Researcher: The target is a tail assembly chaperone from Pseudomonadota, possibly just one domain of it.

Target sequence: MFQIAGQSDQIKYPVKVQFTEESGKTATKTFTAHFPRLPQSEIDDLVSRAKPADSANPLGVDDRLTDDELARKILIGWDDVTDDQGQPVEFSPAMRDKLLDIHPVRPSVIAAWFEQITGGKRKN

Starting minibinder: SELIKALEELKELFKKADDKVSKYRYFFTEYVIQQFERYGEKDEVSRGLAKRGVESVMSQDVSEDIRKVLEKIMKILESN

Structure prediction before any mutation:
């Protein structure tokens, strides 16, 4: 059964971040991203603008989104992000930009968003 | 390289399917290829993204030709 209206304007979705520790071992840390609940047409627009310049689509290079620009548009909030003392870090554009600059957070956020738009979410 | 060739093959299959979801999968496949080009084929982050993407698509209903390429990619990623 599908209900129209009453949906949140945000979608909470886990981001799994894999990185190499000092030991050389891989660790996975997870936070909950808030992604915008976008109309289908806006999802299509974002995806089309993220294509390489050399795609069959004749969009100019200047119309493309970089992965940094895409990540900043889709990451509009979070839960479960803490500083080095275990204190919650509140979302802000400045903190978003700092978090996304920690490799590999940016590609991890993009991967999670991509999972979300291709059917990674289901009603329970 | 074997991995990149398999990912390019997958990308072309999604392009041919030409439905909305396949266009999104094309984007992500292309993004994964770019990560390998930037950081190298042995980069653990890029390999993790590829594996996560393959597993996500394999859990869904896809054509047999796409499934075969996904399985090939997974075997390559797991052969380390």
């Amino acid at each position: 059964m599908f209900q129209i209206a009453g949906q949140s304007d945000q979608i909470k979705y886990p981001v799994k971040v894999q990185f190499t520790e000092e030991s050389g071992k891989t660790a996975t840390k997870t936070f909950t991203a808030h992604f915008p609940r976008l109309p289908q047409s806006e999802i299509d627009d974002l995806v089309s603008r993220a294509k390489p310049a050399d795609s069959a689509n004749p969009l100019g290079v200047d119309d493309r989104l970089t992965d940094d620009e895409l990540a900043r548009k889709i990451l509009i909030g979070w839960d479960d992000v803490t500083d080095d003392q275990g204190q919650p870090v509140e979302f802000s554009p400045a903190m978003r930009d700092k978090l996304l600059d920690i490799h590999p957070v940016r590609p991890s956020v993009i991967a999670a968003w991509f999972e979300q738009i291709t059917g990674g979410k289901r009603k329970n | 390289s074997e991995l990149i060739k398999a990912l390019e093959e997958l990308k072309e299959l999604f392009k041919k399917a030409d439905d909305k979801v396949s266009k999104y999968r094309y984007f992500f496949t292309e993004y994964v290829i770019q990560q390998f080009e930037r950081y190298g084929e042995k980069d653990e982050v890029s390999r993790g993204l590829a594996k996560r993407g393959v597993e996500s698509v394999m859990s869904q209903d896809v054509s047999e030709d796409i499934r075969k390429v996904l399985e090939k990619i997974m075997k390559i990623l797991e052969s380390n």

Modeller: All structures and outcomes here come from prediction, with no affinity measured.

Researcher: The first variant pairs R25E in the binder's helix 2 with E44Q in helix 3. How does it fare?

Modeller: Predicted affinity is far lower, so the starting design remains the parent, the design that new edits build on. Binder Arg25 only grazes target Thr118, and binder Glu44 has no consistent partner, yet the variant cannot be placed reliably on the target. Reversing the charge at 25 might matter, but the edits come together and the contacts don't explain the loss.

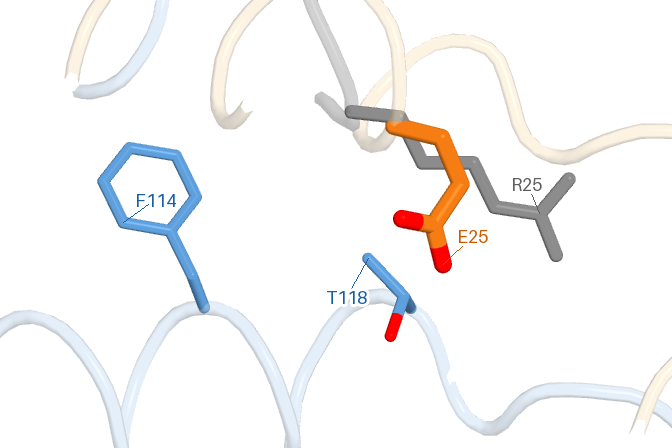
R25E near target Phe114 and Thr118, with the old side chain in gray, the new one in orange and target residues in blue. Throughout, dashed lines are the polar contacts of just the one model drawn; a bond that most other predictions lack is treated as absent in the text.

Researcher: What about F28Y with Y31W, both in helix 2?

Modeller: The pair is expected to enhance affinity greatly and becomes the parent. Binder Tyr28 rests on target Ala111 and Phe114, as the phenylalanine does. At binder position 31, tyrosine lies against target Asp67 and Ile110. Tryptophan keeps those contacts, reaches Pro107 and hydrogen-bonds to Asp67. Its larger ring and NH donor plausibly suit a nonpolar patch with an acidic rim, though neither edit is isolated.

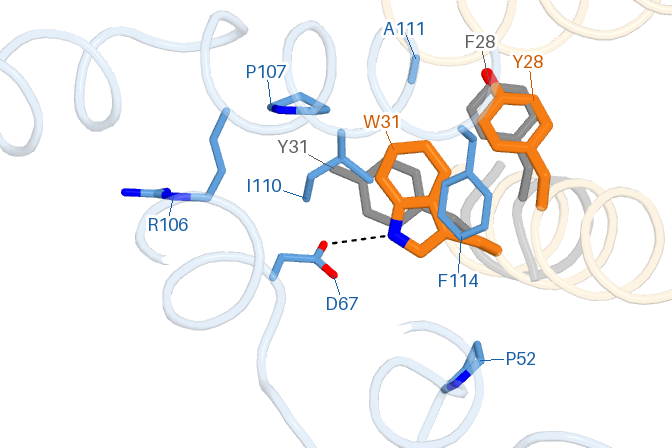
F28Y and Y31W among target Asp67, Pro107, Ile110, Ala111 and Phe114.

Researcher: And F27N, on the same helix?

Modeller: It is predicted to be very harmful and is dropped. Binder Phe27 lies against target Val47 and Lys51, and with asparagine no dependable binding arrangement emerges. A small polar amide is probably a poor cover for the valine and the lysine's hydrocarbon stem.

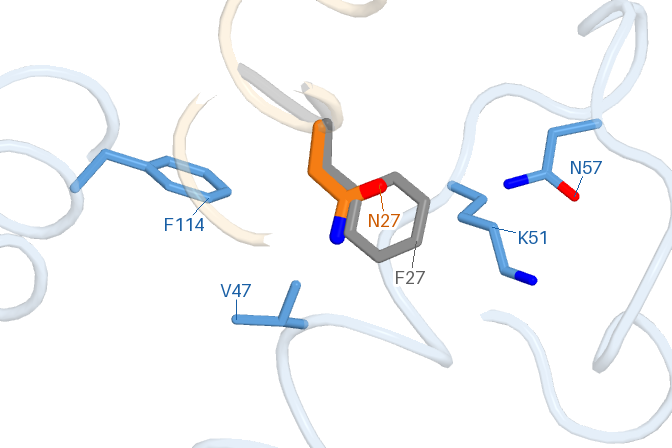
F27N laid onto the earlier design's pose, near target Val47, Lys51 and Phe114.

Researcher: Does K20R, early in helix 2, make a difference?

Modeller: It comes out ahead in the prediction and is carried forward. Binder Lys20 touches target Gln40 and Asp44, forming a salt bridge with the latter. Arginine keeps both the bridge and the Gln40 contact. Its flat guanidinium group may meet the carboxylate in a better geometry, although no new partner accounts for the gain.

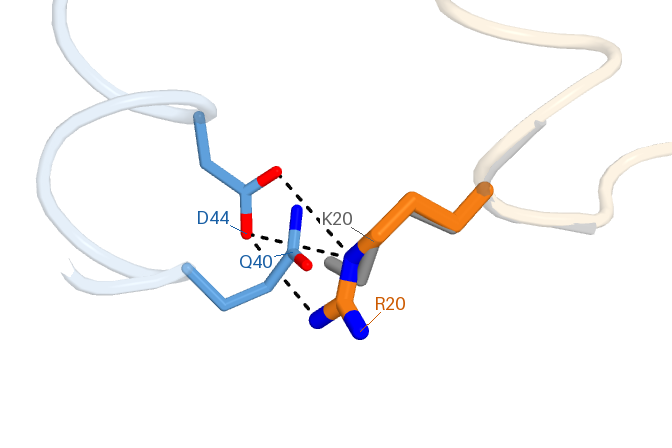
K20R beside target Gln40 and Asp44.

Researcher: Suppose R20P is combined with V45F in helix 3.

Modeller: That variant falls far behind in the prediction, so the parent stands. Binder Pro20 loses the salt bridge to target Asp44 and all lasting target contact. Binder Phe45 touches target Pro107 as well as the valine's partner, Pro104. Elsewhere, new links form, including a salt bridge from binder Glu55 to target Lys121. The lost Asp44 bridge and a proline in a helix are plausible causes, but the bulkier Phe45 could share the blame.

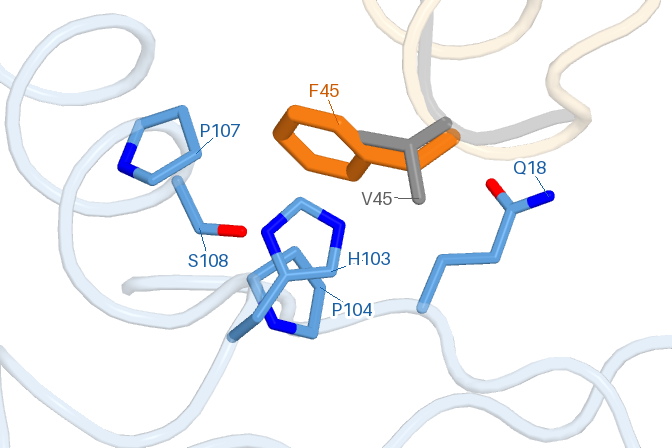
V45F near target His103, Pro104 and Pro107.

Researcher: How about V21I in helix 2?

Modeller: Predicted affinity is about the same, and the binder keeps Val21. Either side chain leans on target Thr118, so the extra carbon seems to find nothing new to cover.

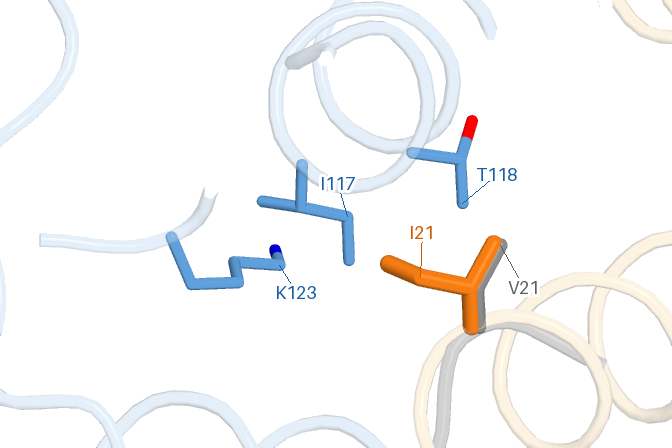
V21I beside target Ile117 and Thr118.

Researcher: E30R reverses a charge on that helix. What follows?

Modeller: It is predicted to be harmless, with no gain to carry forward. Binder Glu30 touches target Pro52, whereas arginine lies against Lys51. Binder Phe27 gains contact with target Ser48, and a close approach between the like charges of binder Glu37 and target Asp54 disappears. The charge at 30 appears to matter little.

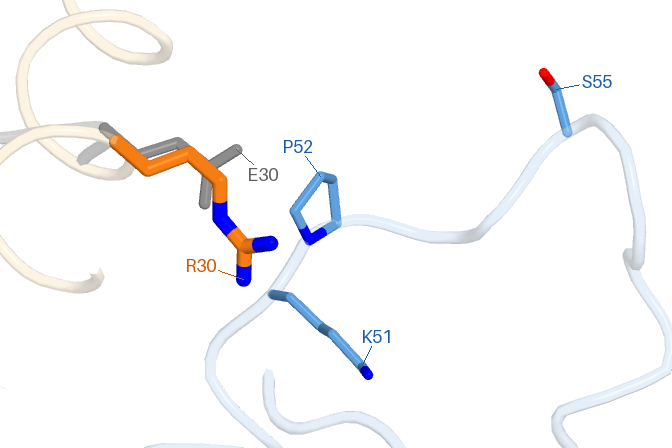
E30R near target Lys51, Pro52 and Ser55.

Researcher: What happens with R25Q in helix 2 and R52K in helix 3?

Modeller: Together they are computed to be unfavorable and are set aside. Binder Gln25 sits more fully against target Thr118 than the arginine does, and binder Lys52 retains the hydrogen bond to the backbone of target Lys16. Binder Gln60 does lose its bond to the backbone of target Gly119, but these contacts offer no clear explanation, and neither edit can be singled out.

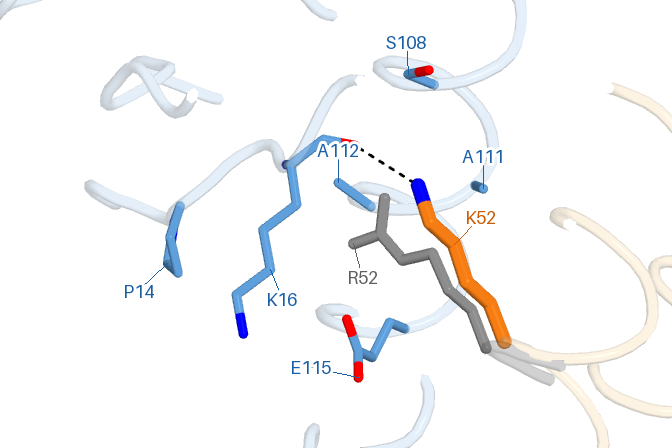
R52K near target Lys16, Ser108 and Glu115.

Researcher: And L49I, which swaps isomers in helix 3?

Modeller: It is predicted to be helpful, and this variant is the new parent. Binder Leu49 touches target Pro107, while isoleucine covers Ala111 too. The neighbors adjust: binder Trp31 gains Ala111 but packs less on target Asp67, and binder Tyr28 moves from Ala111 toward target Glu115. Binder Arg25 also replaces Tyr24 against target Thr118. Branching nearer the backbone may fit this nonpolar surface more snugly.

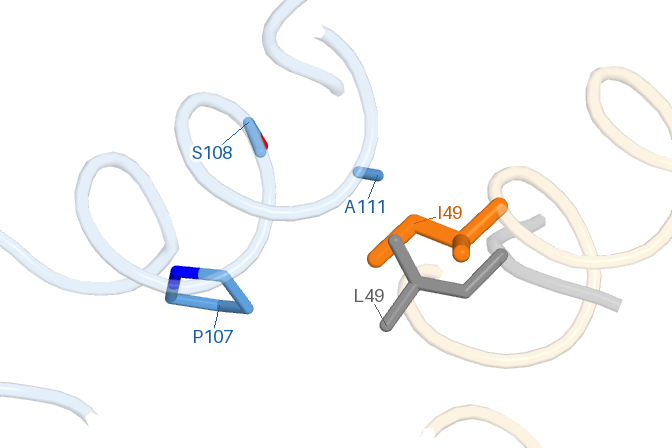
L49I against target Pro107, Ser108 and Ala111.

Researcher: What does E44P do in the same helix?

Modeller: The prediction is essentially level, so the parent is unchanged. Binder Glu44 hydrogen-bonds to target Gln18 through its backbone, and proline does likewise, which suggests the acidic side chain is dispensable. Binder Arg52 loses its bond to the backbone of target Lys16 without evident cost.

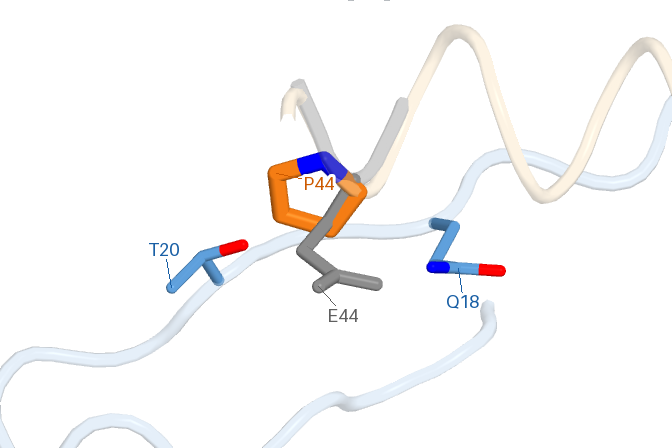
E44P near target Gln18 and Thr20.

Researcher: How does K68E, in helix 4, compare?

Modeller: Expected affinity hardly moves, and the binder keeps Lys68. Neither side chain holds a contact with the target, which probably explains why the charge can flip. The bond from binder Arg52 to target Lys16 is again absent.

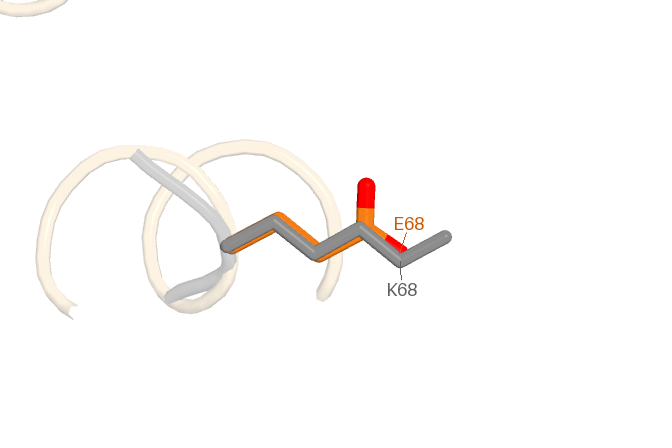
K68E, with no target residue close enough to be drawn.

Researcher: What if Y28F and W31Y restore the starting residues at those positions?

Modeller: That is expected to reduce affinity, so Tyr28 and Trp31 stay in the binder. Phe28 keeps target Phe114 and trades Glu115 for Ala111. Binder Tyr31 still touches target Pro107 and Ile110, but lacks the tryptophan's reach to Ala111 and Phe114 and its hydrogen bond to Asp67. The contacts point toward position 31, though again both residues change at once.

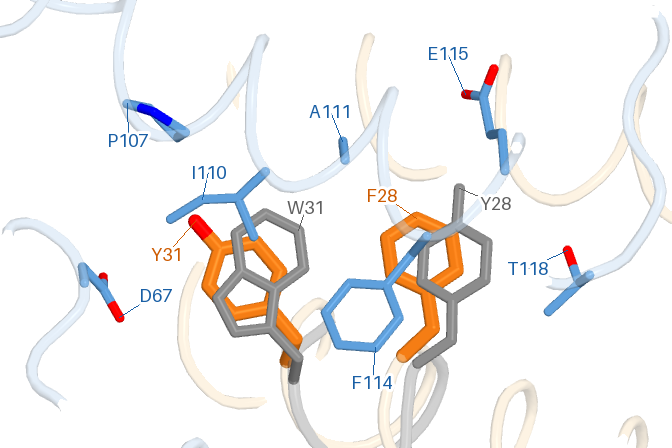
Y28F and W31Y among target Asp67, Pro107, Ile110, Ala111, Phe114 and Glu115.

Researcher: And Y28Q by itself?

Modeller: It is computed to be neutral and is not adopted. Binder Gln28 stays on target Phe114 but gives up Glu115, and the binder's Arg52 bond lapses. A ring seems optional at 28, which indirectly supports Trp31 as the more important of the pair.

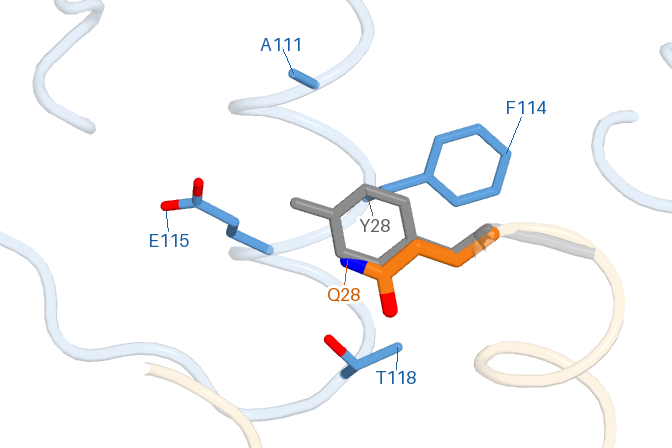
Y28Q near target Ala111, Phe114 and Glu115.

Researcher: Does E55D in helix 3 change anything?

Modeller: It comes out even with the parent, which is retained. Neither glutamate nor the shorter aspartate at binder position 55 engages the target consistently, so there is presumably little to lose. Here too, binder Arg52 lets go of the target's Lys16 backbone.

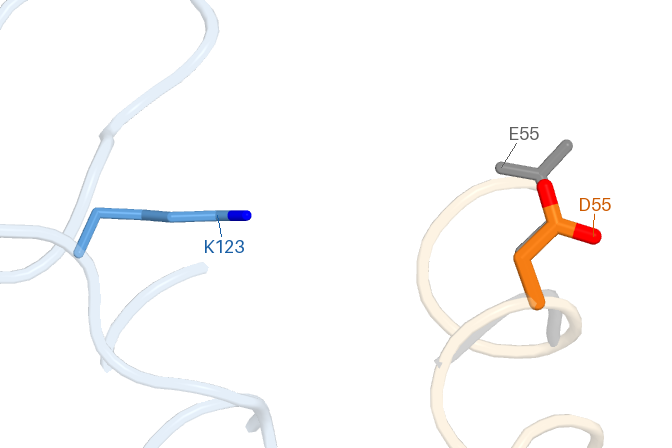
E55D near target Lys123.

Researcher: What about R52P, on that helix as well?

Modeller: Predicted affinity is lower, and the edit is discarded. Binder Arg52 lies along target Lys16 and bonds to its backbone, whereas proline merely brushes target Glu115. Binder Tyr39 also comes away from target His103. Since the Lys16 bond vanishes in several harmless variants, the likelier causes are lost packing or proline distorting helix 3.

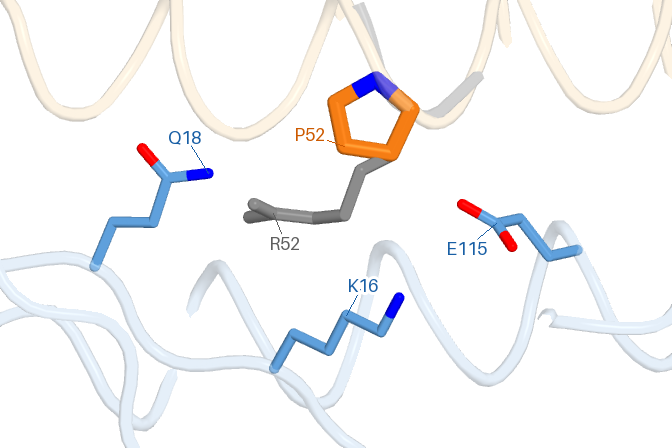
R52P near target Lys16, Gln18 and Glu115.

Researcher: How does Q34K fare, back in helix 2?

Modeller: The prediction shows no real change, so the binder keeps Gln34. Lysine preserves the glutamine's contact with target Pro52 and adds a salt bridge to target Asp67, while binder Arg52 loses its backbone bond. Asp67 already pairs with the parent's Trp31 and Arg38, so another partner may add little.

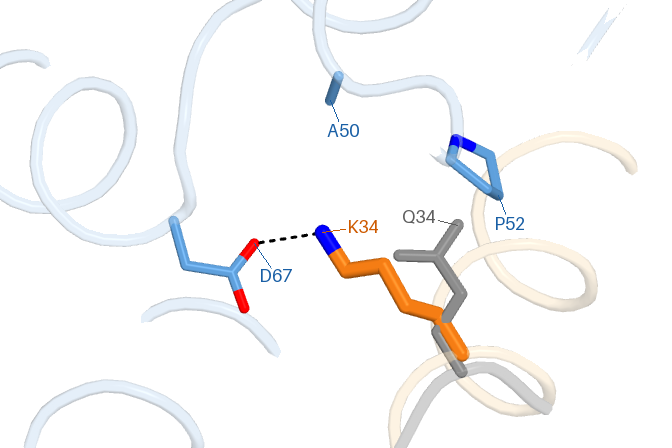
Q34K beside target Ala50, Pro52 and Asp67.

Researcher: And F27I in helix 2 with S56N in helix 3?

Modeller: The pair is predicted to be harmless but no improvement, and the parent stays. Binder Ile27 holds target Val47 and Lys51 and exchanges the phenylalanine's Ser48 contact for Phe114. Binder Asn56 skims more of the target than serine does, including Thr118 to Lys121, but only lightly. The binder's Arg52 bond drops out again. Set beside F27N, this suggests position 27 needs nonpolar bulk, not necessarily a ring.

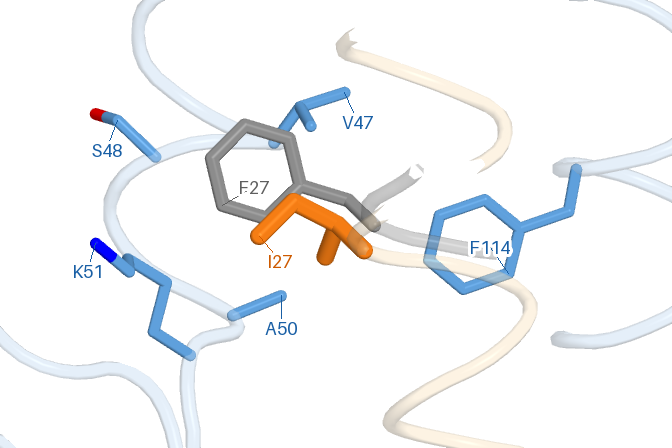
F27I among target Val47, Ser48, Lys51 and Phe114.

Researcher: What comes of Y39R in helix 2?

Modeller: Predicted affinity is much the same, and the edit is left out. Tyrosine and arginine at binder position 39 both rest on target His103, perhaps because each offers a flat face. Binder Ser56 and Gln60 gain hydrogen bonds to the backbone of target Gly120, and binder Ser59 to that of Arg122, without apparent benefit.

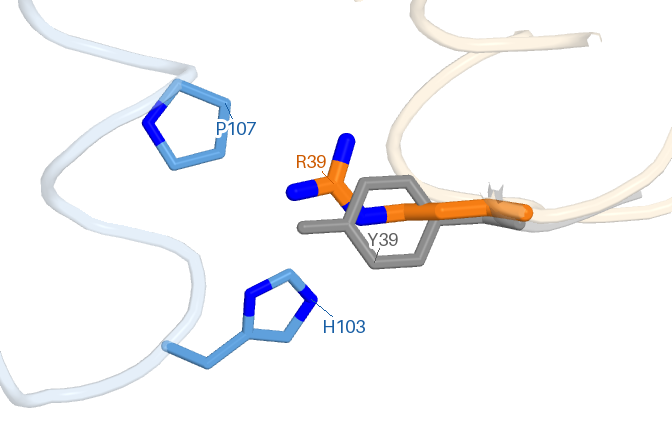
Y39R near target His103 and Pro107.

Researcher: Which design is best overall?

Modeller: The one carrying K20R, F28Y, Y31W and L49I. Its predicted affinity is far higher than the starting design's, and its interface is modelled with confidence.

Final sequence: SELIKALEELKELFKKADDRVSKYRYFYTEWVIQQFERYGEKDEVSRGIAKRGVESVMSQDVSEDIRKVLEKIMKILESN

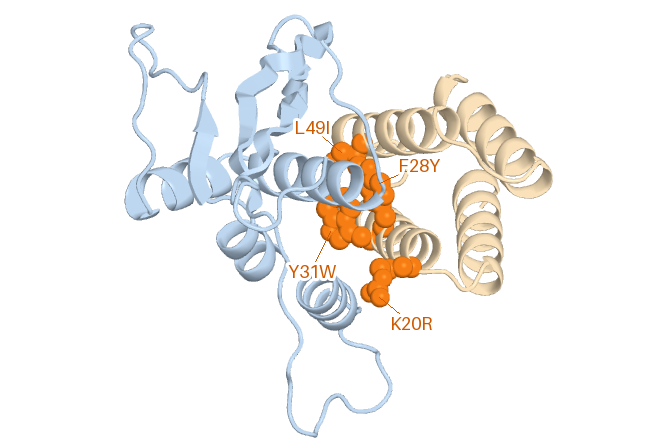
The whole final complex, with the target in pale blue, the binder in pale orange and side chains that differ from the start as orange spheres.

Researcher: So what does this target want from a binder?

Modeller: The predictions favor nonpolar packing from helices 2 and 3, with polar partners for the target's aspartates. Binder position 27 suits a hydrophobic side chain over target Val47. Tryptophan at binder position 31, favored together with Tyr28, spans target Pro107, Ile110, Ala111 and Phe114 and bonds to Asp67. Isoleucine is preferred to leucine at binder position 49, over target Pro107 and Ala111, and arginine to lysine at binder position 20, facing target Asp44. Binder Tyr24 hydrogen-bonds to target Gln40 and Asp44 and covers Ile43, Val47 and Ile117, though it is never varied.

Binder positions 21, 28, 30, 34, 39, 44, 55 and 68 each tolerate a substitution, and extra polar contacts at the edges bring no reliable predicted gain. The predictions argue against a small polar residue at binder position 27 and proline at 52. They also disfavor R20P with V45F and both variants that replace Arg25, although in those pairs the responsible edit remains uncertain.